# Fitting a minibinder to a *Paenibacillus bovis* dehydrogenase

How do you cover an oily patch of protein when charged groups sit right beside it? Hydrophobic side chains favor burial, but a carboxylate that loses its water needs another partner. That is the problem posed by this largely helical site on a *Paenibacillus bovis* dehydrogenase, where leucines and aromatic rings lie among acidic residues.

The target, possibly one domain of the enzyme: MTSCSPNQRLPHHPRASEYLLSAQERWSYEATLNSIYARAGIAFKKMDQETDDHIGIELEFMSLLAERMAENESNRLELHAAIKAQADFLENYMLPWVPAFCRELDAAADHTLYQTWAETVSAYLNEDLHNLRVYAAEQQLFR

The starting binder, a 64-residue miniprotein with two helices: LFGTFIIYKLLAELFRLLEKFKEIEEEEKEGGGDSSEKKKNRSKKKKKIEEKMEKIFYLLINFN

In silico complex, binder last:
């Protein structure tokens, strides 16, 4: 029996795998994210309904990488690694789903505050990716 | 560029608050027969969450 009933809970699912993938692919996607976090030296505790592809977890990961970049401004190797990790994560694991998820939240919201939310979030993610790429190019110009 | 970790922390908190707000709205649908005191408590919790979300959104807009 499929669970396509219109009376089912209609919350937006704040998880990338449910938005992008079939149920069979979700385990592999979460395992990939767990590996990415582990290679960065980070282990998130899964509490309650949090999975490795939860929007809050992905945002915390970006925060940690950005903080690492700021802490390593004088260490060229670590700086470049932190920049690349951020750009790769934004491009491959956030931008494919987060803007669409936010647009669905805006469409479902009765609150005026949320009507520009998707544009604001999307702008921040895209601007950050752009700025990371520009900075990486500037650092590589020292031939 | 080096201040973006603050933006990501604010976004994470904003989504966390939104989830909490939605949980309270689901409780309102189920608690239609609740006492006046319980309804007042839920309304108070929603108002506090809304105030926090407004502050965060204001910071995000003005951080640029």
């Amino acid at each position: 029996m499929t669970s396509c009933s219109p009376n089912q809970r209609l919350p937006h699912h704040p998880r990338a795998s449910e938005y992008l993938l079939s149920a069979q692919e979700r385990w592999s996607y979460e395992a990939t994210l767990n590996s990415i976090y582990a290679r960065a030296g980070i282990a998130f505790k899964k509490m309650d309904q949090e999975t490795d592809d939860h929007i809050g977890i992905e945002l915390e990961f970006m925060s940690l990488l950005a903080e690492r970049m700021a802490e390593n401004e004088s260490n060229r190797l670590e700086l470049h690694a932190a920049i690349k990790a951020q750009a790769d994560f934004l491009e491959n694991y956030m931008l494919p789903w987060v803007p669409a998820f936010c647009r669905e939240l805006d469409a479902a919201a009765d609150h005026t505050l949320y009507q520009t939310w998707a544009e604001t979030v999307s702008a921040y993610l895209n601007e950050d990716l752009h700025n990371l790429r520009v900075y990486a190019a500037e650092q590589q110009l020292f031939r | 560029l080096f201040g973006t970790f603050i933006i990501y922390k604010l976004l994470a908190e904003l989504f966390r608050l939104l989830e909490k707000f939605k949980e309270i709205e689901e409780e309102e649908k189920e608690g239609g027969g609740d006492s006046s005191e319980k309804k007042k408590n839920r309304s108070k919790k929603k108002k506090k969450i809304e105030e926090k979300m407004e502050k965060i959104f204001y910071l995000l807009i003005n951080f640029n």

Every structure and every effect on binding here is computed, not measured. Each step applies several mutations to the reference, meaning the best design so far, and is compared with it. Mutations always belong to the binder.

## 1. Y8V, L18Y, L60F

Are Y8V, L18Y and L60F bad news for binding?

Prediction: Yes, binding suffers, and the reference stays.

In the first helix, the binder's Tyr8 lies against target Leu59, Met62 and Leu125 while hydrogen-bonding to Asp128, which suits this mixed surface. Valine reaches neither Leu125 nor Asp128, a plausible cost. Binder Tyr18 keeps leucine's partners, while Phe60 adds target Thr120 but loses a backbone hydrogen bond to Tyr124.

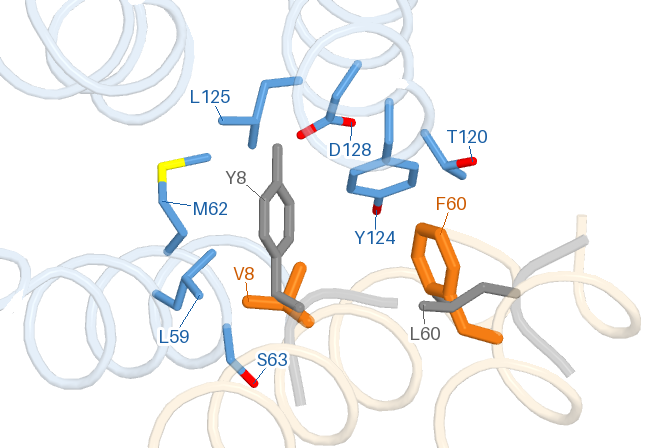
Y8V and L60F near target Leu59, Tyr124 and Asp128, with old side chains in gray, new ones in orange and target residues in blue. Dashes in these pictures mark polar contacts in a single prediction; the discussion ignores those that don't recur across predictions.

## 2. I7V, K22S, M53E

Do I7V, K22S and M53E make the binder less effective?

Prediction: No, it binds about equally well, so nothing is kept.

Binder Val7 still meets target Tyr124, and position 22 remains marginal. On the second helix, Glu53 preserves methionine's contact with target Tyr114 and adds a hydrogen bond, suggesting that this spot accepts polar groups.

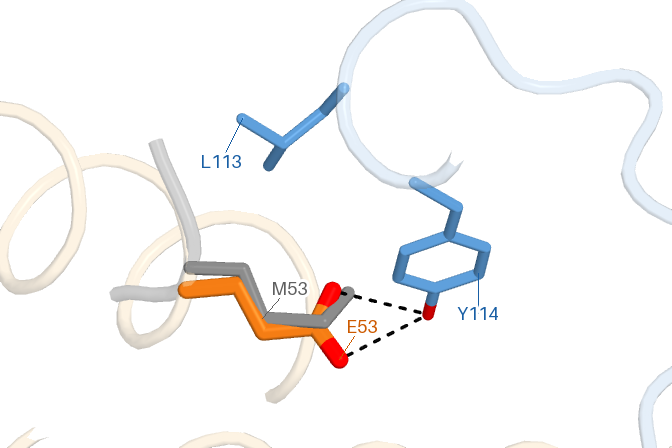
M53E beside target Leu113 and Tyr114.

## 3. F15M, L18A

May I ask whether F15M and L18A hurt binding?

Prediction: They neither hurt nor help, and the reference stands.

Binder Phe15 fills a hydrophobic patch including target Ile55, Leu59, Phe101 and Trp117. Methionine retains Ile55 and Trp117 and picks up Pro14. Binder Ala18 gives up target Leu105 and Trp117 but makes a backbone hydrogen bond to Tyr114. The gains may offset the lost packing.

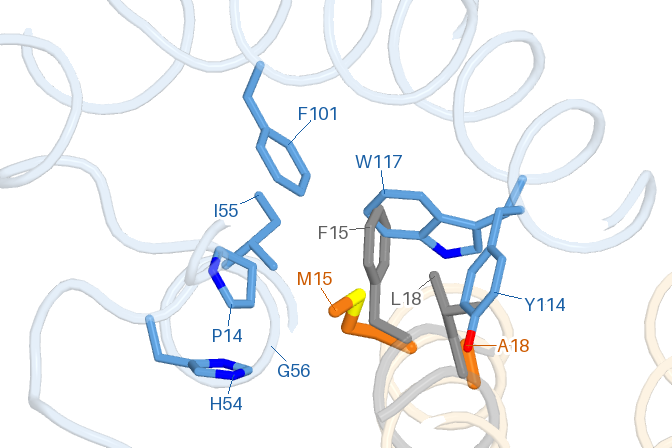
F15M and L18A among target Ile55, Phe101, Tyr114 and Trp117.

## 4. K9R, K22R, M53Q

Are K9R, K22R and M53Q bad news?

Prediction: No, they are neutral news, and the reference is unchanged.

Binder position 9 swaps its salt bridge from target Glu60 to Glu67. Binder Arg22 hydrogen-bonds to the backbone of target Pro11, and Gln53 to target Tyr114. Exposed hydrogen bonds compete with water, which may be why they add little.

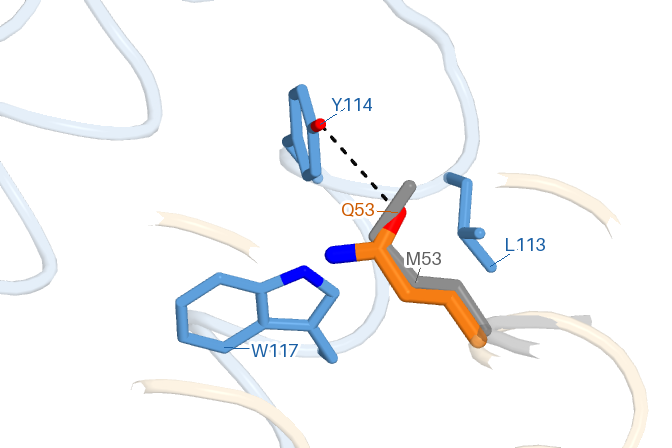
M53Q near target Leu113, Tyr114 and Trp117.

## 5. F5L, Y8V, A12L, E54S

Do F5L, Y8V, A12L and E54S leave the binder less effective?

Prediction: No, it is about as effective, and the reference remains.

Binder Val8 again misses target Asp128, so tyrosine's hydrogen bond appears dispensable in this combination. Binder Leu5 loses target Ser63, Leu12 keeps alanine's partners, and Ser54 lets go of target Leu113. New contacts from binder Thr4 and Lys9 may compensate.

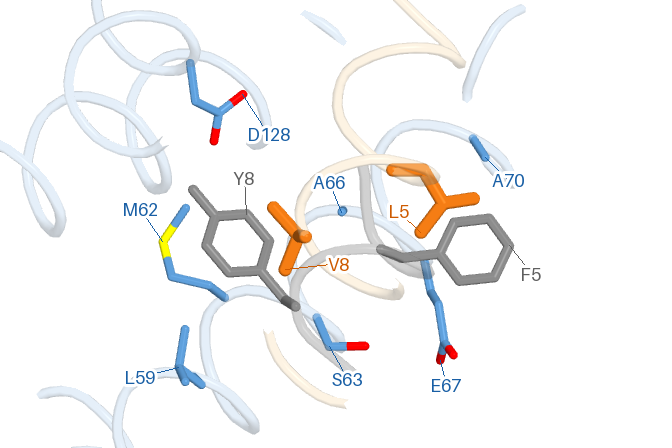
Y8V and F5L along target Met62, Ser63, Ala66 and Glu67.

## 6. F5V, F15L, E54N, L60F

Could F5V, F15L, E54N and L60F be bad for binding?

Prediction: They are neither bad nor good, and none carries forward.

Binder Val5 keeps the backbone hydrogen bond to target Ser63. Leu15, like methionine earlier, holds target Ile55 and Trp117, perhaps the essential part of that patch. Binder Asn54 only grazes target Leu113, and Phe60 trades target Tyr124 for Thr120.

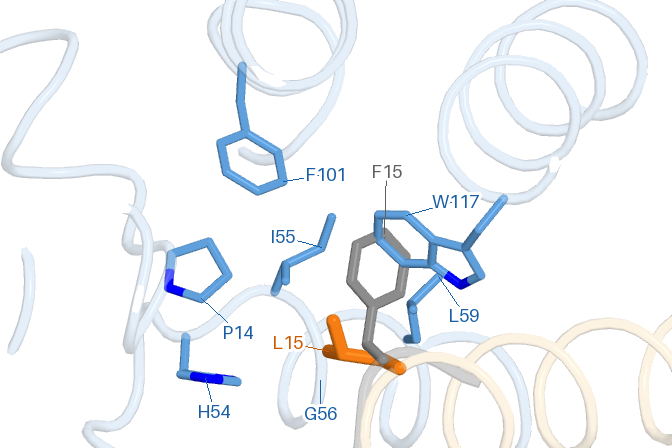
F15L facing target Ile55, Leu59, Phe101 and Trp117.

## 7. I7L, L11V, E19V

Do I7L, L11V and E19V spell trouble?

Prediction: Yes, binding weakens, so the reference stays.

Binder Val11 still touches target Leu59, but Leu7 loses isoleucine's contact with target Tyr124. Binder Glu19 hydrogen-bonds to target His54, which a valine side chain cannot do. Either loss could matter.

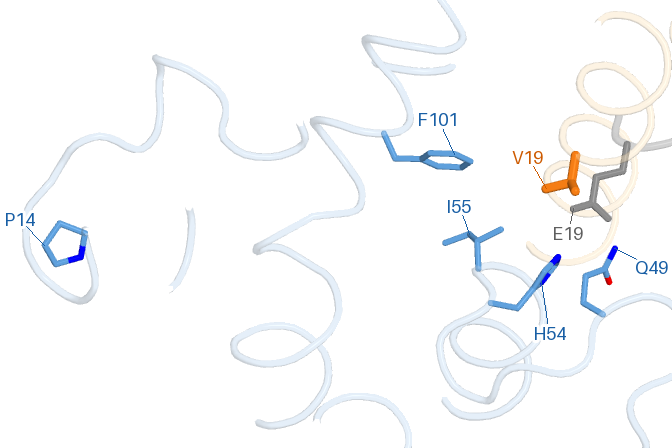
E19V near target His54 and Ile55.

## 8. T4R, K22S, E26D

Do T4R, K22S and E26D make a less effective binder?

Prediction: No, a more effective one, which becomes the reference.

Binder Thr4 only brushes the target. Arginine's long chain lies on target Ala66, hydrogen-bonds to Gln86 and forms a salt bridge with Asp128. Binder Asp26 gains a hydrogen bond to target His12, while Ser22 makes little contact. Arg4 is an appealing explanation, though it is not tested alone.

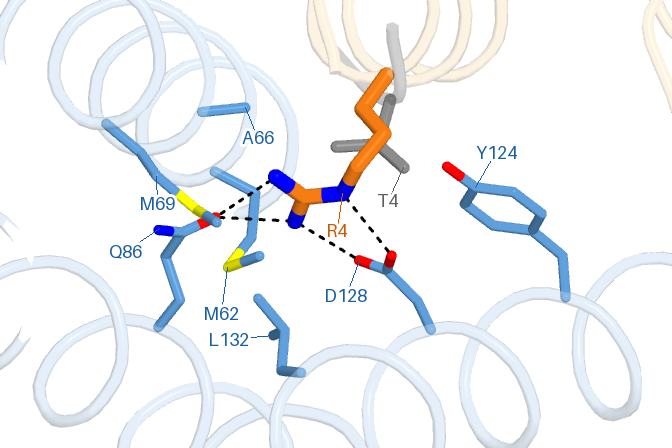
T4R among target Ala66, Gln86 and Asp128.

## 9. F15I, L18Y

May I ask whether F15I and L18Y set binding back?

Prediction: They make little difference, and neither is kept.

Binder Ile15 is another hydrophobic side chain that holds target Ile55 and Trp117. Binder Tyr18 leaves Trp117 for the target's loop at Leu10 and Pro11, hydrogen-bonding to the latter's backbone. It looks like an even trade.

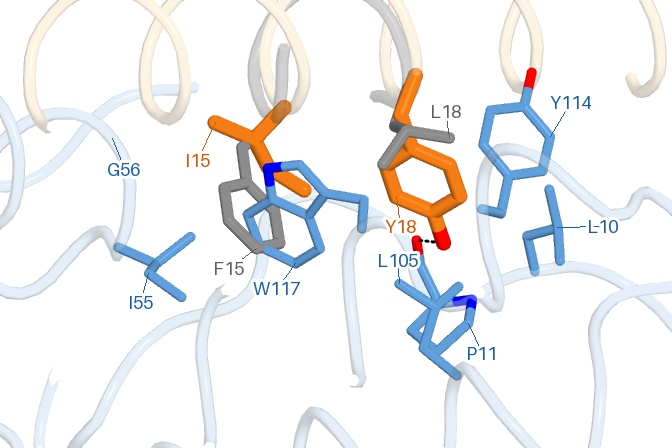
F15I and L18Y near target Pro11, Ile55, Tyr114 and Trp117.

## 10. F5D, L11A, K29R

Are F5D, L11A and K29R bad news for binding?

Prediction: No, good news: binding rises, and this is the new reference.

Binder Asp5 retains phenylalanine's contacts, including the backbone hydrogen bond to target Ser63, and Ala11 still meets target Leu59. Yet Asp5 sits near target Glu67 and binder Arg29 near target Arg9, both like-charge pairings. A smaller residue 11 might let the helix settle, but the contacts do not explain the gain.

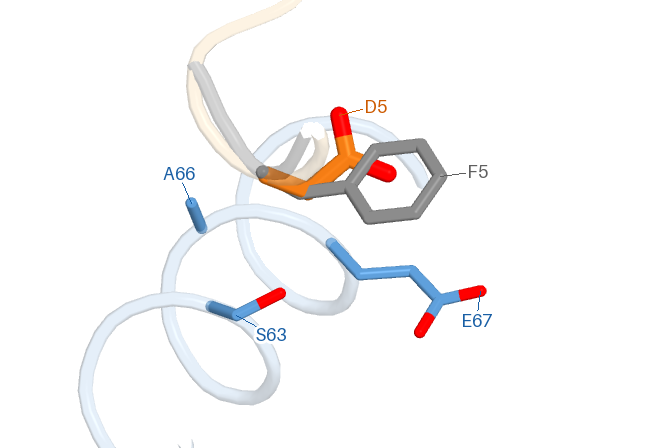
F5D beside target Ser63, Ala66 and Glu67.

## 11. D26Q, L60I

Do D26Q and L60I make the binder less effective?

Prediction: No, more effective, and both join the reference.

Binder Gln26 drops the hydrogen bond to target His12, and Ile60 only skims target Val121. Elsewhere, binder Phe15 gains target Cys102 and Ala118, while other packing is lost. Any benefit seems indirect.

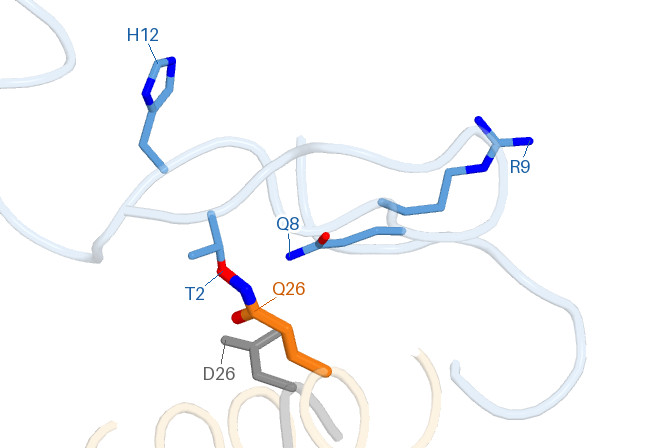
D26Q near target Arg9 and His12.

## 12. R4N, D5R, I7W, E25R

Might R4N, D5R, I7W and E25R be unwelcome changes?

Prediction: Yes, binding falls sharply, and the reference stays.

Binder Asn4 hydrogen-bonds to target Asp128 but loses the salt bridge and Gln86. Arg5 no longer rests on target Ala66, and Arg25 exchanges target His111 for Asp110. Bulky binder Trp7 spreads across target Trp117, Val121 and Tyr124. The whole binder shifts, possibly to accommodate that ring.

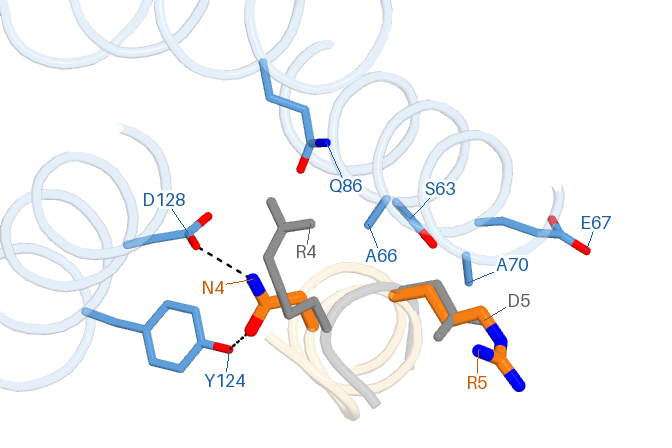
R4N and D5R near target Ser63, Glu67, Gln86 and Asp128.

## 13. L14A, K20R, N41S

Are L14A, K20R and N41S bad news?

Prediction: Yes, binding suffers, and the reference holds.

Binder Ala14 still touches target Trp117, and positions 20 and 41 have no steady target contact before or after. Binder Phe15 loses target Cys102 and Ala118, but the cause of the decline is unclear.

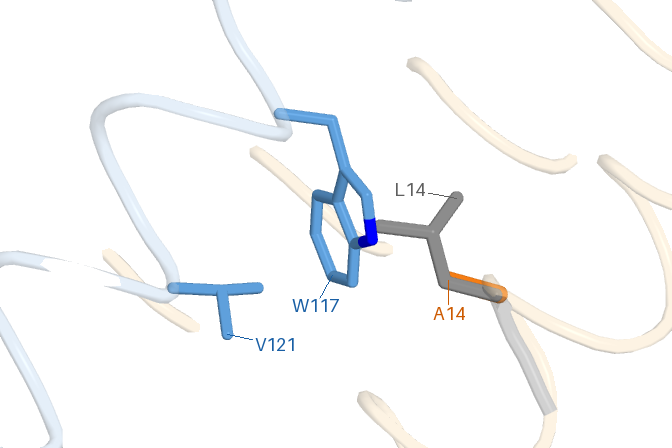
L14A beside target Trp117 and Val121.

## 14. E25R, E50K, I60T

Do E25R, E50K and I60T leave the binder less effective?

Prediction: Yes, far less effective, so all are discarded.

Binder Glu25 and Glu50 hydrogen-bond to target His111 and Tyr114, respectively. Reversing both charges removes those bonds, although binder Lys50 pairs with target Asp110. Binder Phe21 and Met53 also lose Tyr114, and Thr60 makes no steady contact. Losing hold around Tyr114 may be the main cost.

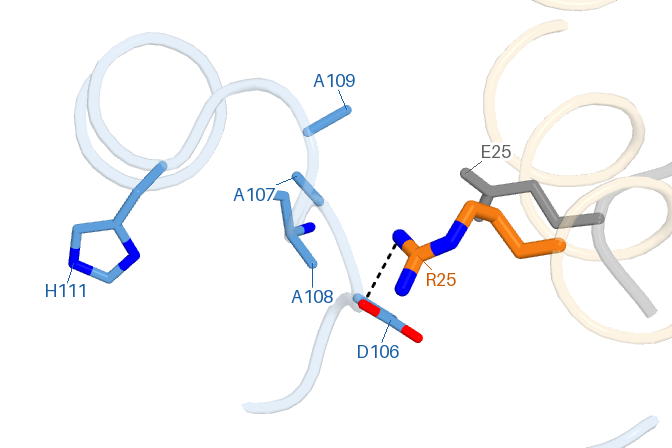
E25R near target Asp106 and His111.

## 15. R4Q, E25R, E50Q

May I ask whether R4Q, E25R and E50Q harm binding?

Prediction: They leave it about level, and the reference is unchanged.

Binder Gln4 hydrogen-bonds to target Asp128, so a salt bridge there seems optional. Arg25 pairs with target Asp110, making E25R an unlikely sole culprit in steps 12 and 14. Binder Gln50 keeps the hydrogen bond to target Tyr114 that both those designs lose.

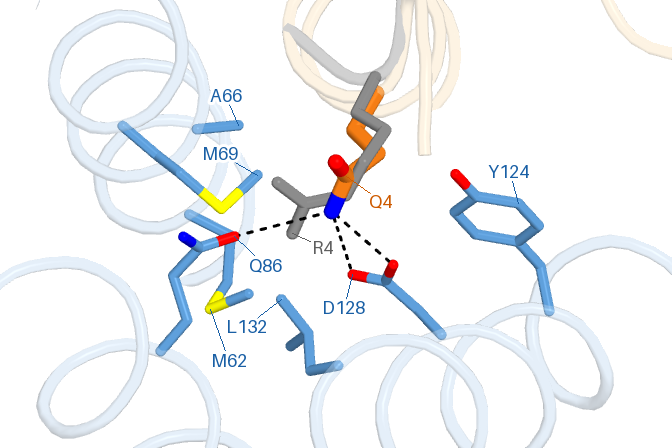
R4Q near target Gln86 and Asp128.

## 16. R4M, D5G, L18V

Do R4M, D5G and L18V spell trouble?

Prediction: Yes, binding drops steeply, and the reference stays.

Binder Met4 touches target Asp128 without offering it a polar partner. Gly5 keeps only the backbone bond to target Ser63 and may loosen the helix, while Val18 adds target Leu105. The binder shifts, and its Glu50 again loses the hydrogen bond to target Tyr114.

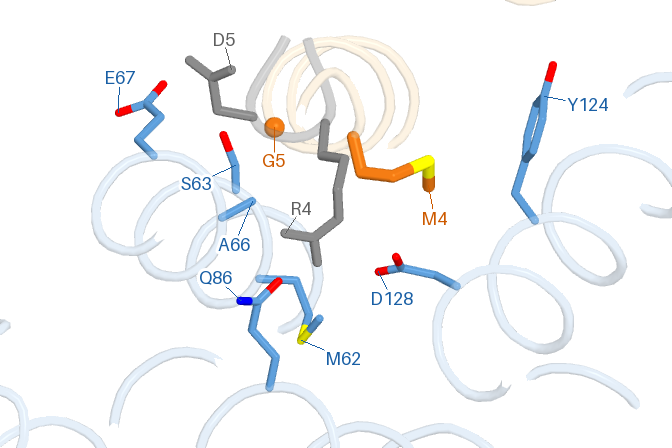
R4M and D5G near target Ser63, Tyr124 and Asp128.

## 17. G3N, L14A, E51K, N64Q

Do G3N, L14A, E51K and N64Q make the binder less effective?

Prediction: No, more effective, and all are kept.

Binder Asn3 and Lys51 make no steady target contact, and Gln64 meets target Tyr124 as asparagine does. Ala14 now only grazes target Trp117, which gains a hydrogen bond from the backbone of binder Ala11. The contacts give no clear reason for the improvement. L14A also appears in step 13's decline, so the accompanying mutations seem to matter.

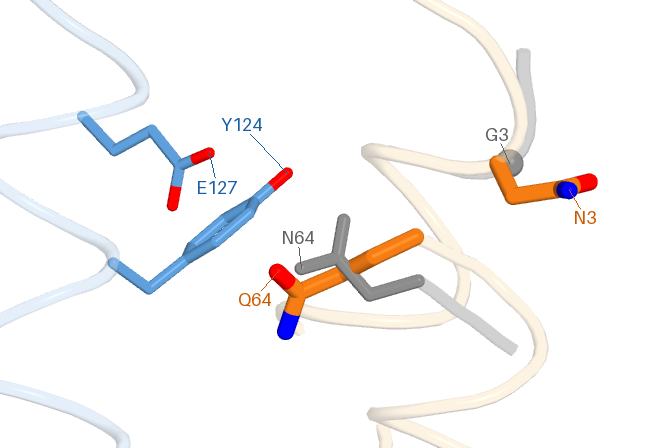
N64Q and G3N, with target Tyr124 and Glu127.

## What this target wants

The best design combines steps 8, 10, 11 and 17, and is predicted, with a confidently modelled interface, to bind far better than the start.

Its sequence: LFNRDIIYKLAAEAFRLLEKFSEIEQEEREGGGDSSEKKKNRSKKKKKIEKKMEKIFYLIINFQ

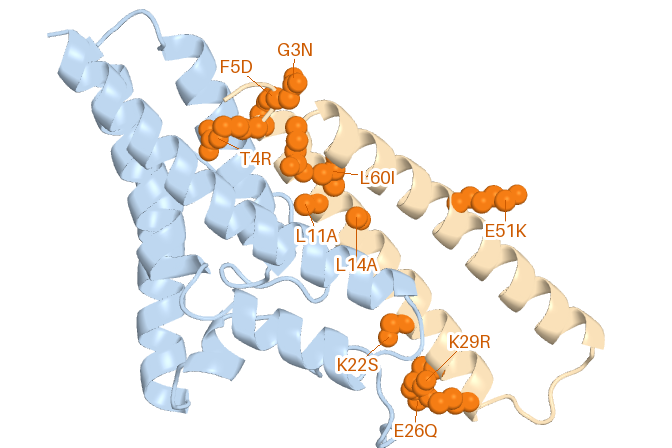
The final complex, with the target in pale blue, the binder in pale orange and side chains that differ from the start as orange spheres.

Since mutations come in groups, single-residue preferences are inferences. The predictions favor a first helix with a hydrophobic residue at 15 against target Ile55 and Trp117, where Phe, Met, Leu and Ile all serve. They favor Ile or Val at 7 against target Tyr124, and accept alanine at 11 and 12 over target Leu59. Tyrosine at 8 suits the hydrophobic surface beside target Asp128, although valine is tolerated in one combination.

Around that core, the predictions favor a long polar residue at binder position 4, Arg or Gln, for target Asp128. The best design keeps Arg16 for the target's Glu50 and Glu60, and Glu19 for target His54. It also holds the target's His111–Tyr114 stretch through Leu18, Phe21 and hydrogen-bonding side chains at 25 and 50.

Avoid combinations that shift the binder or give up its hydrogen bonding to target Tyr114. Asn or Met at 4, Arg or Gly at 5, Trp at 7, Lys at 50 and Thr at 60 appear only in designs predicted to bind far worse, so all deserve caution.